# Substitutions in a minibinder against adenosylmethionine decarboxylase

The target, adenosylmethionine decarboxylase from a Desulfurococcaceae archaeon: MGGSSAYLPVGRHLYANLYDADPSLLGDERILVDSVLEALKQEGINVVDVKSWSFGGKKGGVSVIAVLEGAHVVIHTWVEYRYATLDVLVTGDHDPARIFERVKAVLKPRSYKVGFTYRGGTGGERELTTGS

The starting design, a 64-residue minibinder: GEWLRVEPSASDAEAEAALRRYVEEEAAEEGVDAAVYRPGALQVLRTLREYSPDEVIHLEVPVN

Computed backbone of the complex, before any changes:
């Protein structure tokens, strides 16, 4: 391991756009909070704190922010647009897609787009290795 | 970068090969090592296919 990039990433980050989800679920603060907490419980991830807010008005929507140790899960919804964003940052070798899929199973969007990247580490620069 | 599209009809071997090519291309464009990004991206792809085997996957893996 000497001489290689020893700056392993600190987090695995999945972000997603969820399209055409049920407006009644997107506007339900309790269901959204519960979906995040249950997903994290099933993955054995401790939650430091959770904050949420239900917005009024024509657009409606909910925000949920779960604070994890050096990490987070965030949902924002727009009821009028039938749209949600989901942001899953986990540490170690936890699988952010498992959290995404558990939340998606609750929201049942008709389609989605997903991005994945690592957070932290060397910033993408290659370092010399010692004999790989 | 571009989004990788994976059809549910693709075999696991086809889907994973497509993801490997995608990550190699993205890494080459940014001048970074694809090997850094490949294991986590494969983990995500496998989980998406396992949980939602009938869905089209649109996945991007930005590398920097």
């Amino acid at each position: 391991m000497g001489g290689s990039s020893a700056y392993l990433p600190v987090g695995r980050h999945l972000y997603a756009n969820l399209y055409d989800a049920d407006p009644s679920l997107l506007g339900d603060e309790r269901i959204l909070v519960d979906s995040v907490l249950e997903a994290l419980k099933q993955e054995g991830i401790n939650v430091v704190d959770v904050k949420s807010w239900s917005f009024g008005g024509k657009k409606g929507g909910v925000s949920v922010i779960a604070v994890l140790e050096g990490a987070h899960v965030v949902i924002h919804t727009w009821v009028e647009y039938r749209y949600a964003t989901l942001d899953v940052l986990v540490t170690g070798d936890h699988d952010p897609a498992r959290i995404f899929e558990r939340v998606k199973a609750v929201l049942k969007p008709r389609s989605y787009k997903v991005g994945f990247t690592y957070r932290g580490g060397t910033g993408g620069e290659r370092e010399l290795t010692t004999g790989s | 970068g571009e989004w990788l599209r994976v059809e549910p009809s693709a075999s696991d071997a086809e889907a994973e090969a497509a993801l490997r090519r995608y990550v190699e291309e993205e890494a080459a464009e940014e001048g970074v090592d694809a090997a850094v990004y490949r294991p986590g991206a494969l983990q995500v792809l496998r989980t998406l296919r396992e949980y939602s085997p009938d869905e089209v996957i649109h996945l991007e893996v930005p590398v920097n």

The site has two parts. The binder's second helix lies against a target surface that includes Asp95, Ala97, Arg98, Phe100 and Glu101, while its second strand pairs with the target strand carrying Lys113, Val114 and Phe116. All structures and changes in binding described here are computed, not measured in the laboratory.

Each round alters the template, the best design so far. Substitutions always refer to the binder.

## Round 1: Y37F and P62I

Helix residue Tyr37 only grazes the target, while loop residue Pro62 rests on target Tyr15 and Thr117. Introduced together, Y37F and P62I produce essentially no net change in predicted binding, and the template stands. Phe37 packs against target Tyr118 and Gly123. Ile62, which has the amide hydrogen that proline lacks, gains a backbone hydrogen bond to Phe116 but gives up proline's packing, so gains and losses may cancel.

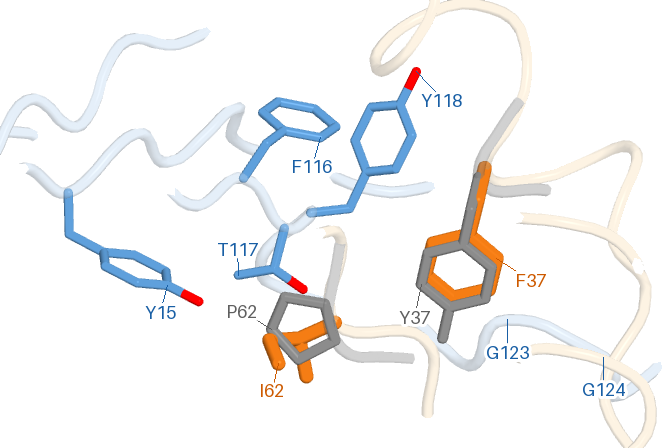
P62I and Y37F near target Tyr15, Thr117 and Tyr118, with old side chains gray, new ones orange and target residues blue. Dashes in these pictures mark polar contacts in a single prediction; a bond that most other predictions lack is treated as absent in the text.

## Round 2: Y51M and H58E

Helix residue Tyr51 packs against target Arg98 and Glu101 and hydrogen-bonds to Arg98; strand residue His58 lies against target Lys113. Y51M with H58E gives a better predicted binder, which becomes the template. Met51 keeps the packing without the hydrogen bond, and Glu58 adds a salt bridge to Lys113, although binder Glu55 now sits near the like-charged target Glu101. Either the flexible methionine or the new charge pair could account for the gain.

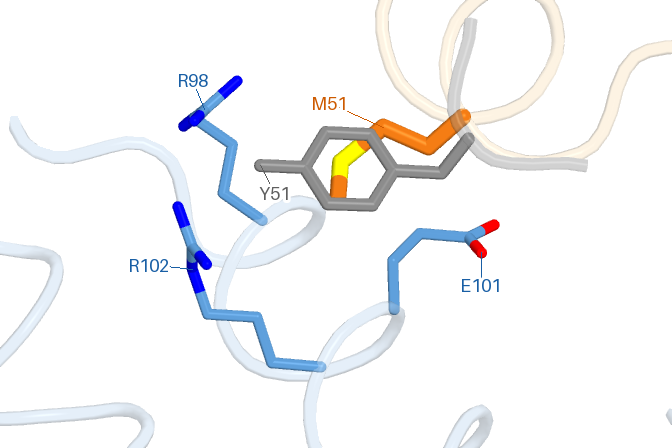
Y51M beside target Arg98, Glu101 and Arg102.

## Round 3: L48D

Helix residue Leu48 packs against target Phe100 and Glu101. Predicted affinity for the L48D variant drops sharply, and the change is discarded. No reliable binding arrangement emerges. Aspartate would put a negative charge against an aromatic ring and beside a glutamate, probably a poor exchange for leucine's hydrophobic fit.

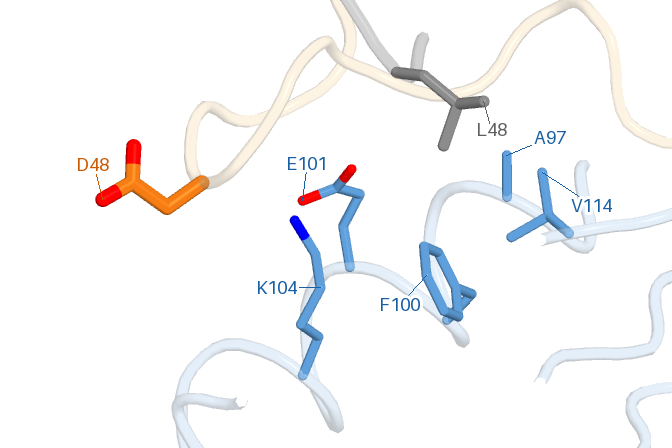
L48D overlaid on the template's pose, near target Phe100 and Glu101.

## Round 4: Y37L and L59V

In the template, Tyr37 touches target Gly123, and strand residue Leu59 covers target Val114 and Gly115. When Y37L and L59V enter the binder, modelled affinity falls, so neither is kept. Leu37 merely brushes Tyr118, Val59 no longer reaches Gly115, and binder Pro62 loses its backbone hydrogen bond to Thr117. Both smaller side chains cover less of the target, and either may be responsible.

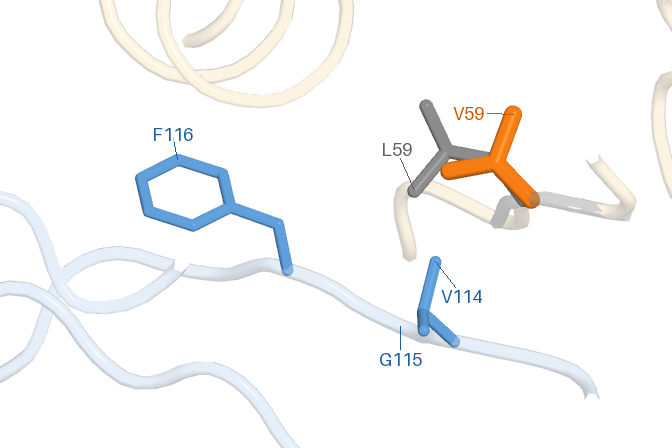
L59V against target Val114, Gly115 and Phe116.

## Round 5: L48F and S52W

Leu48 rests on target Phe100 and Glu101, and loop residue Ser52 hydrogen-bonds to target Glu101 and Lys104. By the model's reckoning, the L48F/S52W variant is a far weaker binder than the template, which remains. The complex cannot be placed with confidence. Two large rings may crowd the helix away from the target, and tryptophan cannot reproduce the serine hydroxyl's bonding.

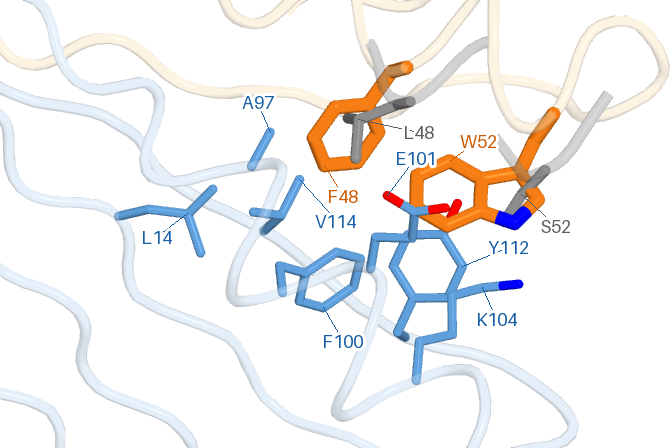
L48F and S52W among target Phe100, Glu101, Lys104 and Tyr112.

## Round 6: V44F and T47F

On the helix, Val44 packs against target Ala97 and Phe116, while Thr47 hydrogen-bonds to target Asp95 and touches Ala97 and Arg98. Given V44F and T47F, the variant is expected to fall far short of the template in binding, and is set aside. Again the pose is uncertain. The helix probably lies too close to the target for this much added bulk, and phenylalanine offers Asp95 no hydroxyl.

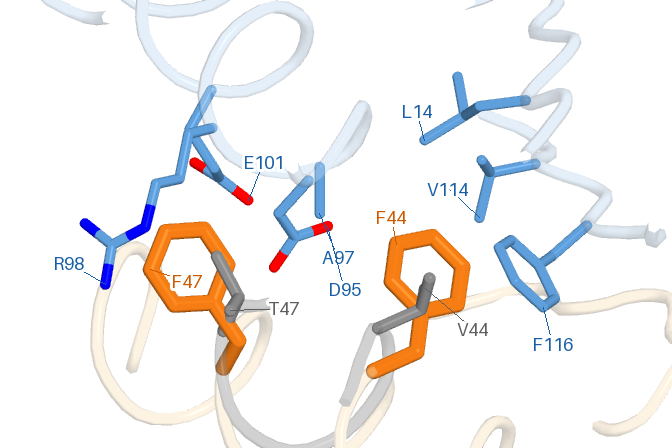
V44F and T47F near target Asp95, Ala97, Arg98 and Phe116.

## Round 7: V36F and E58I

Helix residue Val36 touches target Gly124, and Glu58 forms its salt bridge with target Lys113. Together, V36F and E58I produce no appreciable change in computed binding, and the template is retained. Phe36 spreads across target Pro9, Tyr118, Gly123 and Gly124, and binder Asp33 gains a backbone bond to Gly124. Ile58 keeps the packing and strand pairing without the salt bridge. The changes may offset each other, or both may matter little.

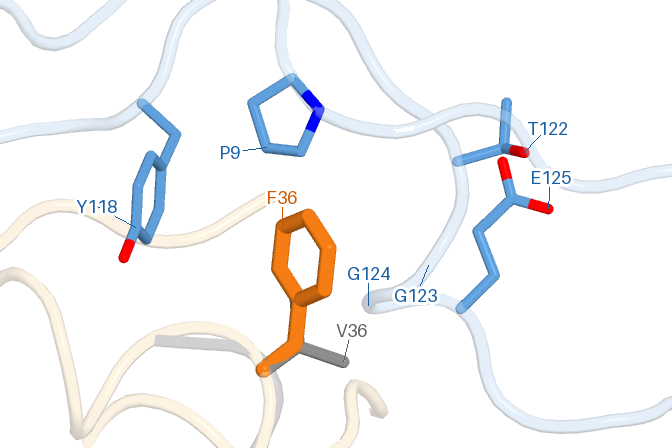
V36F near target Pro9, Tyr118, Gly123 and Gly124.

## Round 8: L48T

L48T replaces the leucine lying on target Phe100 and Glu101. The result is a much worse predicted binder, and Leu48 stays. No dependable pose is found. Since neutral threonine fares badly as aspartate did, charge cannot be the whole explanation; the position appears to need leucine's reach and hydrophobic surface.

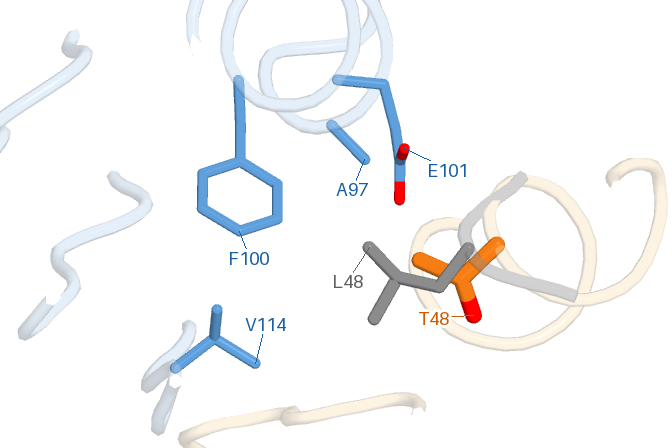
L48T overlaid on the template's pose, near target Ala97, Phe100 and Glu101.

## Round 9: V44Y and S52R

Val44 sits against target Ala97 and Phe116, and Ser52 links target Glu101 and Lys104. Predicted affinity for the V44Y/S52R variant goes down steeply, and it is rejected. Tyr44 touches a broad patch and hydrogen-bonds to target Glu101 and Tyr112, while Arg52 forms a salt bridge with Glu101. These contacts belong to a different pose, however, suggesting that the larger side chains do not fit the original one.

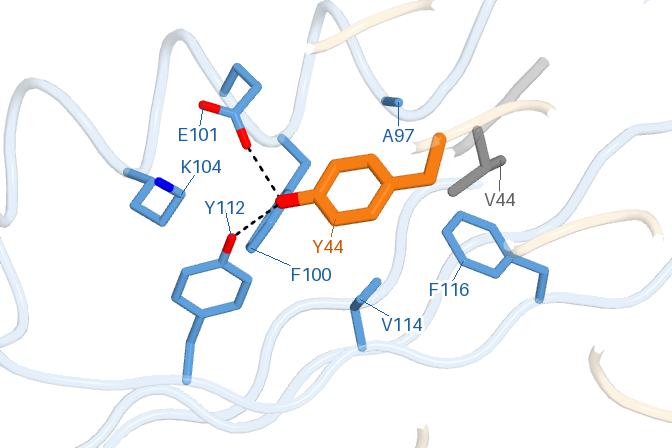
V44Y among target Ala97, Phe100, Glu101, Tyr112 and Phe116.

## Round 10: V61I

Loop residue Val61 makes only glancing contact with target Phe116. With V61I in the binder, modelled affinity holds roughly level, and the template is unchanged. The extra carbon lets Ile61 pack on Phe116, while binder Glu55 loses its hydrogen bond to target Tyr112. Any benefit from the added packing seems too small to show.

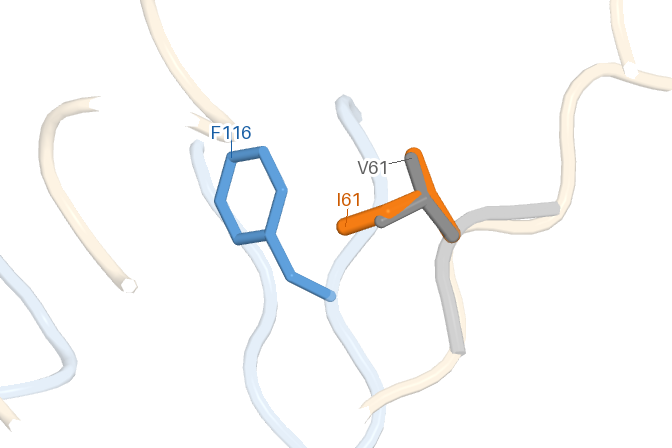
V61I beside target Phe116.

## Round 11: V56T and E58D

Loop residue Val56 skims target Tyr112, and Glu58 pairs with target Lys113. The model rates the V56T/E58D variant about as good a binder as the template, which it does not replace. Thr56 remains marginal. The shorter Asp58 loses the salt bridge but keeps its packing and backbone bond to Val114, suggesting that the charge pair is dispensable.

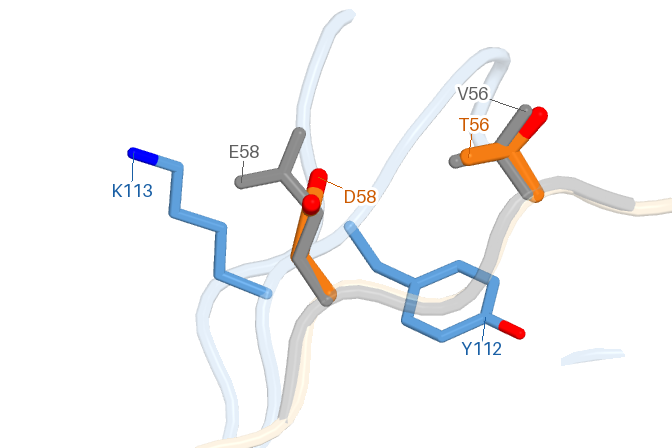
E58D and V56T near target Tyr112 and Lys113.

## Round 12: R38I

Helix residue Arg38 has no consistent contact with the target. Given R38I, the variant is expected to surpass the template in binding, and it takes over that role. Ile38 has no consistent contact either, and the hydrogen bond from binder Glu55 to target Tyr112 disappears. The contacts do not explain the gain.

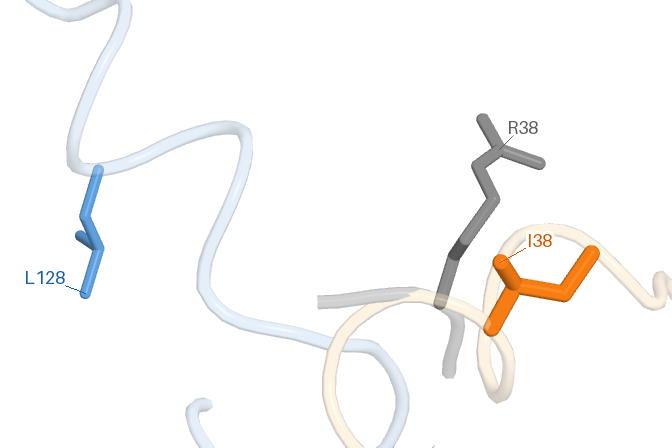
R38I shown with target Leu128.

## Round 13: E2R and V36E

Glu2, in the binder's opening loop, makes no lasting target contact; Val36 now lies against target Thr122 and Gly123. Introduced into the template, E2R and V36E produce a gain in predicted binding, and both are carried forward. Arg2 stays clear of the target, and Glu36 touches only Thr122. No new interaction accounts for the improvement, and neither substitution can be credited alone.

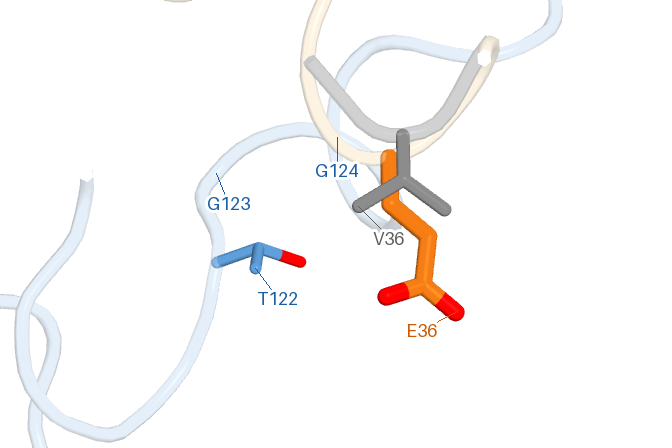
V36E near target Thr122, Gly123 and Gly124.

## Round 14: L59E

Leu59 covers target Val114 and Gly115. L59E gives a far worse predicted binder and is dropped. Glu59 hardly reaches Lys113 or Val114, and other contacts go too: binder Trp3 with Val114, Gln43 with Asp95, and Glu60 with Tyr15. Glycine has no side chain, so leucine probably supplies hydrophobic cover over Gly115 that neither a charged group nor the shorter valine provides.

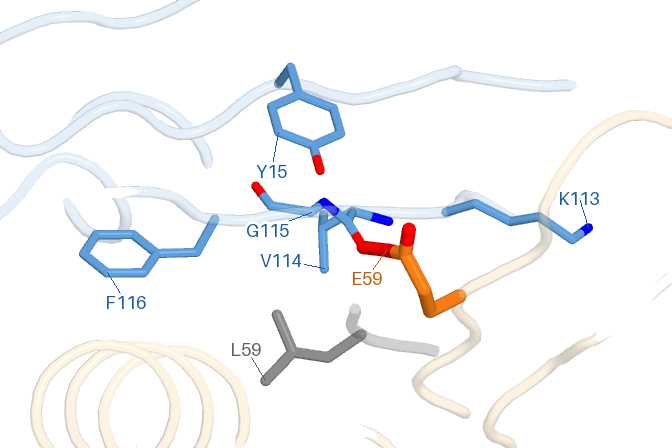
L59E near target Lys113, Val114 and Gly115.

## Round 15: E58L and P62F

In this template, Glu58 packs on target Lys113 without a salt bridge, and Pro62 makes a backbone hydrogen bond to target Thr117. Predicted affinity for the E58L/P62F variant goes down, so the template stays. Leu58 preserves the existing contacts, Phe62 adds packing on Thr117 and a backbone bond to Phe116, and binder Tyr37 reaches Tyr118. These added contacts leave the loss unexplained.

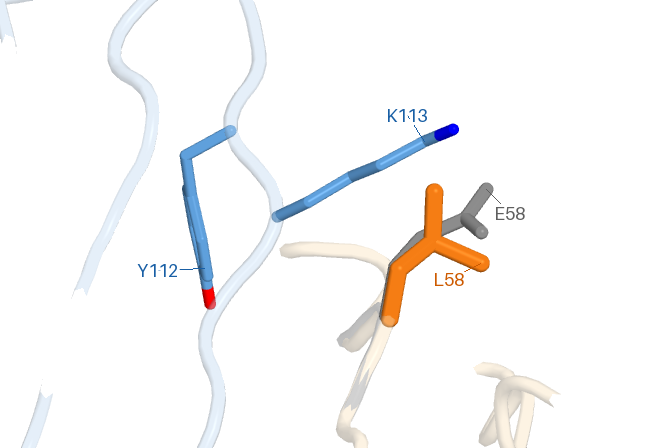
E58L beside target Tyr112 and Lys113.

## Round 16: S52E

Ser52 hydrogen-bonds to both target Glu101 and Lys104. When S52E is introduced, computed affinity falls, and serine is kept. Glu52 loses both bonds and brings its negative charge close to Glu101. A small hydroxyl, able to donate and accept hydrogen bonds, probably suits this oppositely charged pair better than the larger residues tried.

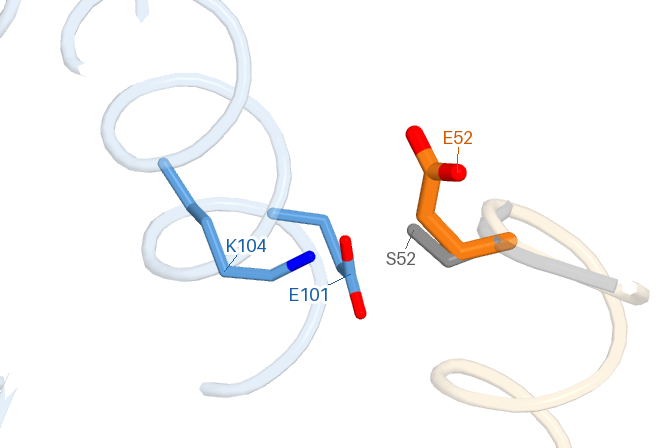
S52E beside target Glu101 and Lys104.

## Round 17: M51H and V61L

Met51 lies along target Arg98 and Glu101, and Val61 grazes target Phe116. By the model's reckoning, the M51H/V61L variant is a weaker binder, and it is not adopted. Leu61 packs on Phe116, but His51 loses Arg98. Amid other shifts, binder Thr47 stops packing on Asp95 and Leu59 on Gly115. Because a similar change at position 61 was neutral, histidine is the likelier cause, though it is not isolated.

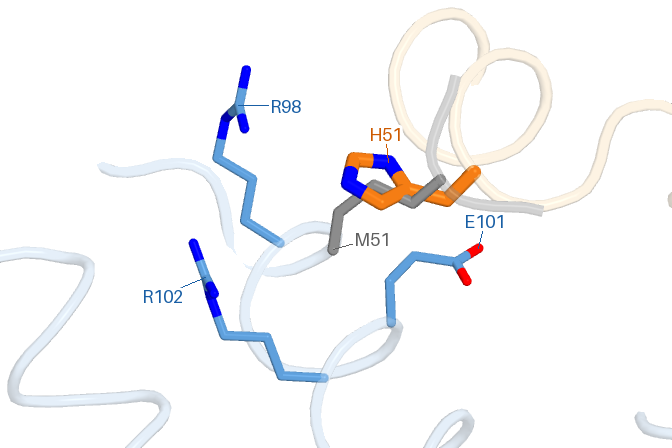
M51H near target Arg98, Glu101 and Arg102.

## Round 18: G40W and A41L

On the helix, Gly40 hydrogen-bonds through its backbone to target Tyr118, and Ala41 lightly touches target Phe116. Given G40W and A41L, the variant is expected to bind far less well than the template, which is retained. Trp40 packs on Arg12 and Tyr118 but loses the hydrogen bond, and Leu41 packs on Phe116. Binder Trp3, Gln43 and Leu59 each lose a contact, as though the added bulk were wedging the partners out of alignment.

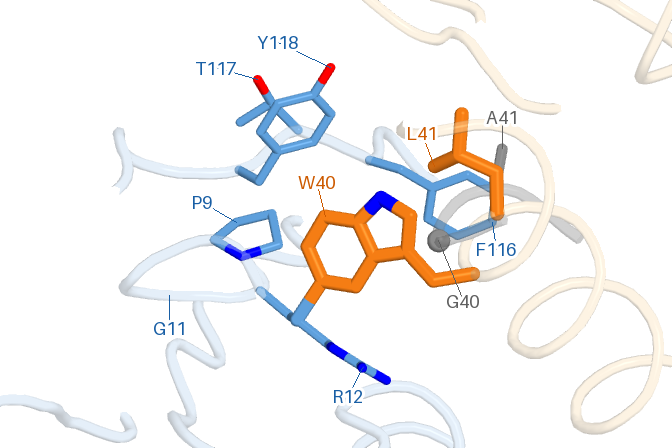
G40W and A41L near target Arg12, Phe116 and Tyr118.

## The resulting design

The best design overall comes from round 13 and carries E2R, V36E, R38I, Y51M and H58E. It is predicted to bind far better than the starting design, with a confidently modelled interface.

Its sequence: GRWLRVEPSASDAEAEAALRRYVEEEAAEEGVDAAEYIPGALQVLRTLREMSPDEVIELEVPVN

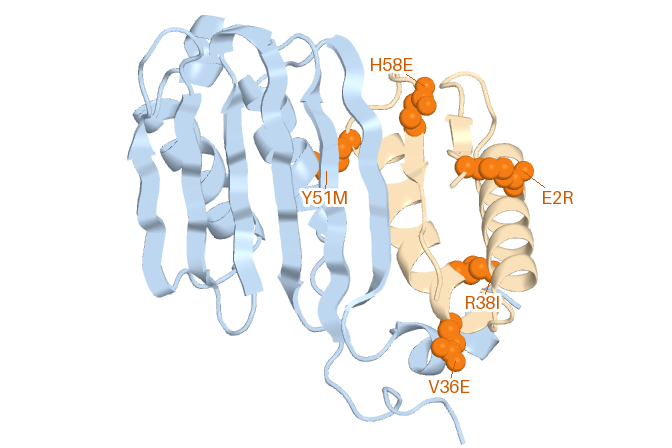
The final complex, with the target pale blue, the binder pale orange and side chains that differ from the start as orange spheres.

## What the target wants from a binder

The predictions favor a close-fitting helix beside a paired strand. The clearest requirements, each tested alone, are leucine-like hydrophobic side chains at binder position 48, against target Phe100, and position 59, over target Val114 and Gly115. Ser52 is favored between target Glu101 and Lys104. Paired substitutions suggest keeping Gly40, Ala41, Val44 and Thr47 small, with Thr47's hydroxyl available to target Asp95, and using methionine at position 51 along target Arg98.

On the strand, binder residues 58 and 60 make backbone bonds to target Val114 and Phe116, and position 58 appears not to need a salt bridge. Binder Trp3 and Glu60 also contribute side-chain contacts, though neither was varied. Some predicted gains arise at the periphery, from R38I and from E2R with V36E, without an evident structural cause.

The predictions argue against short polar or acidic replacements for the two leucines, an acid at position 52, and large rings on the helix's contact face from position 40 to 48. Extra contacts bring no predicted benefit when they disturb the existing fit.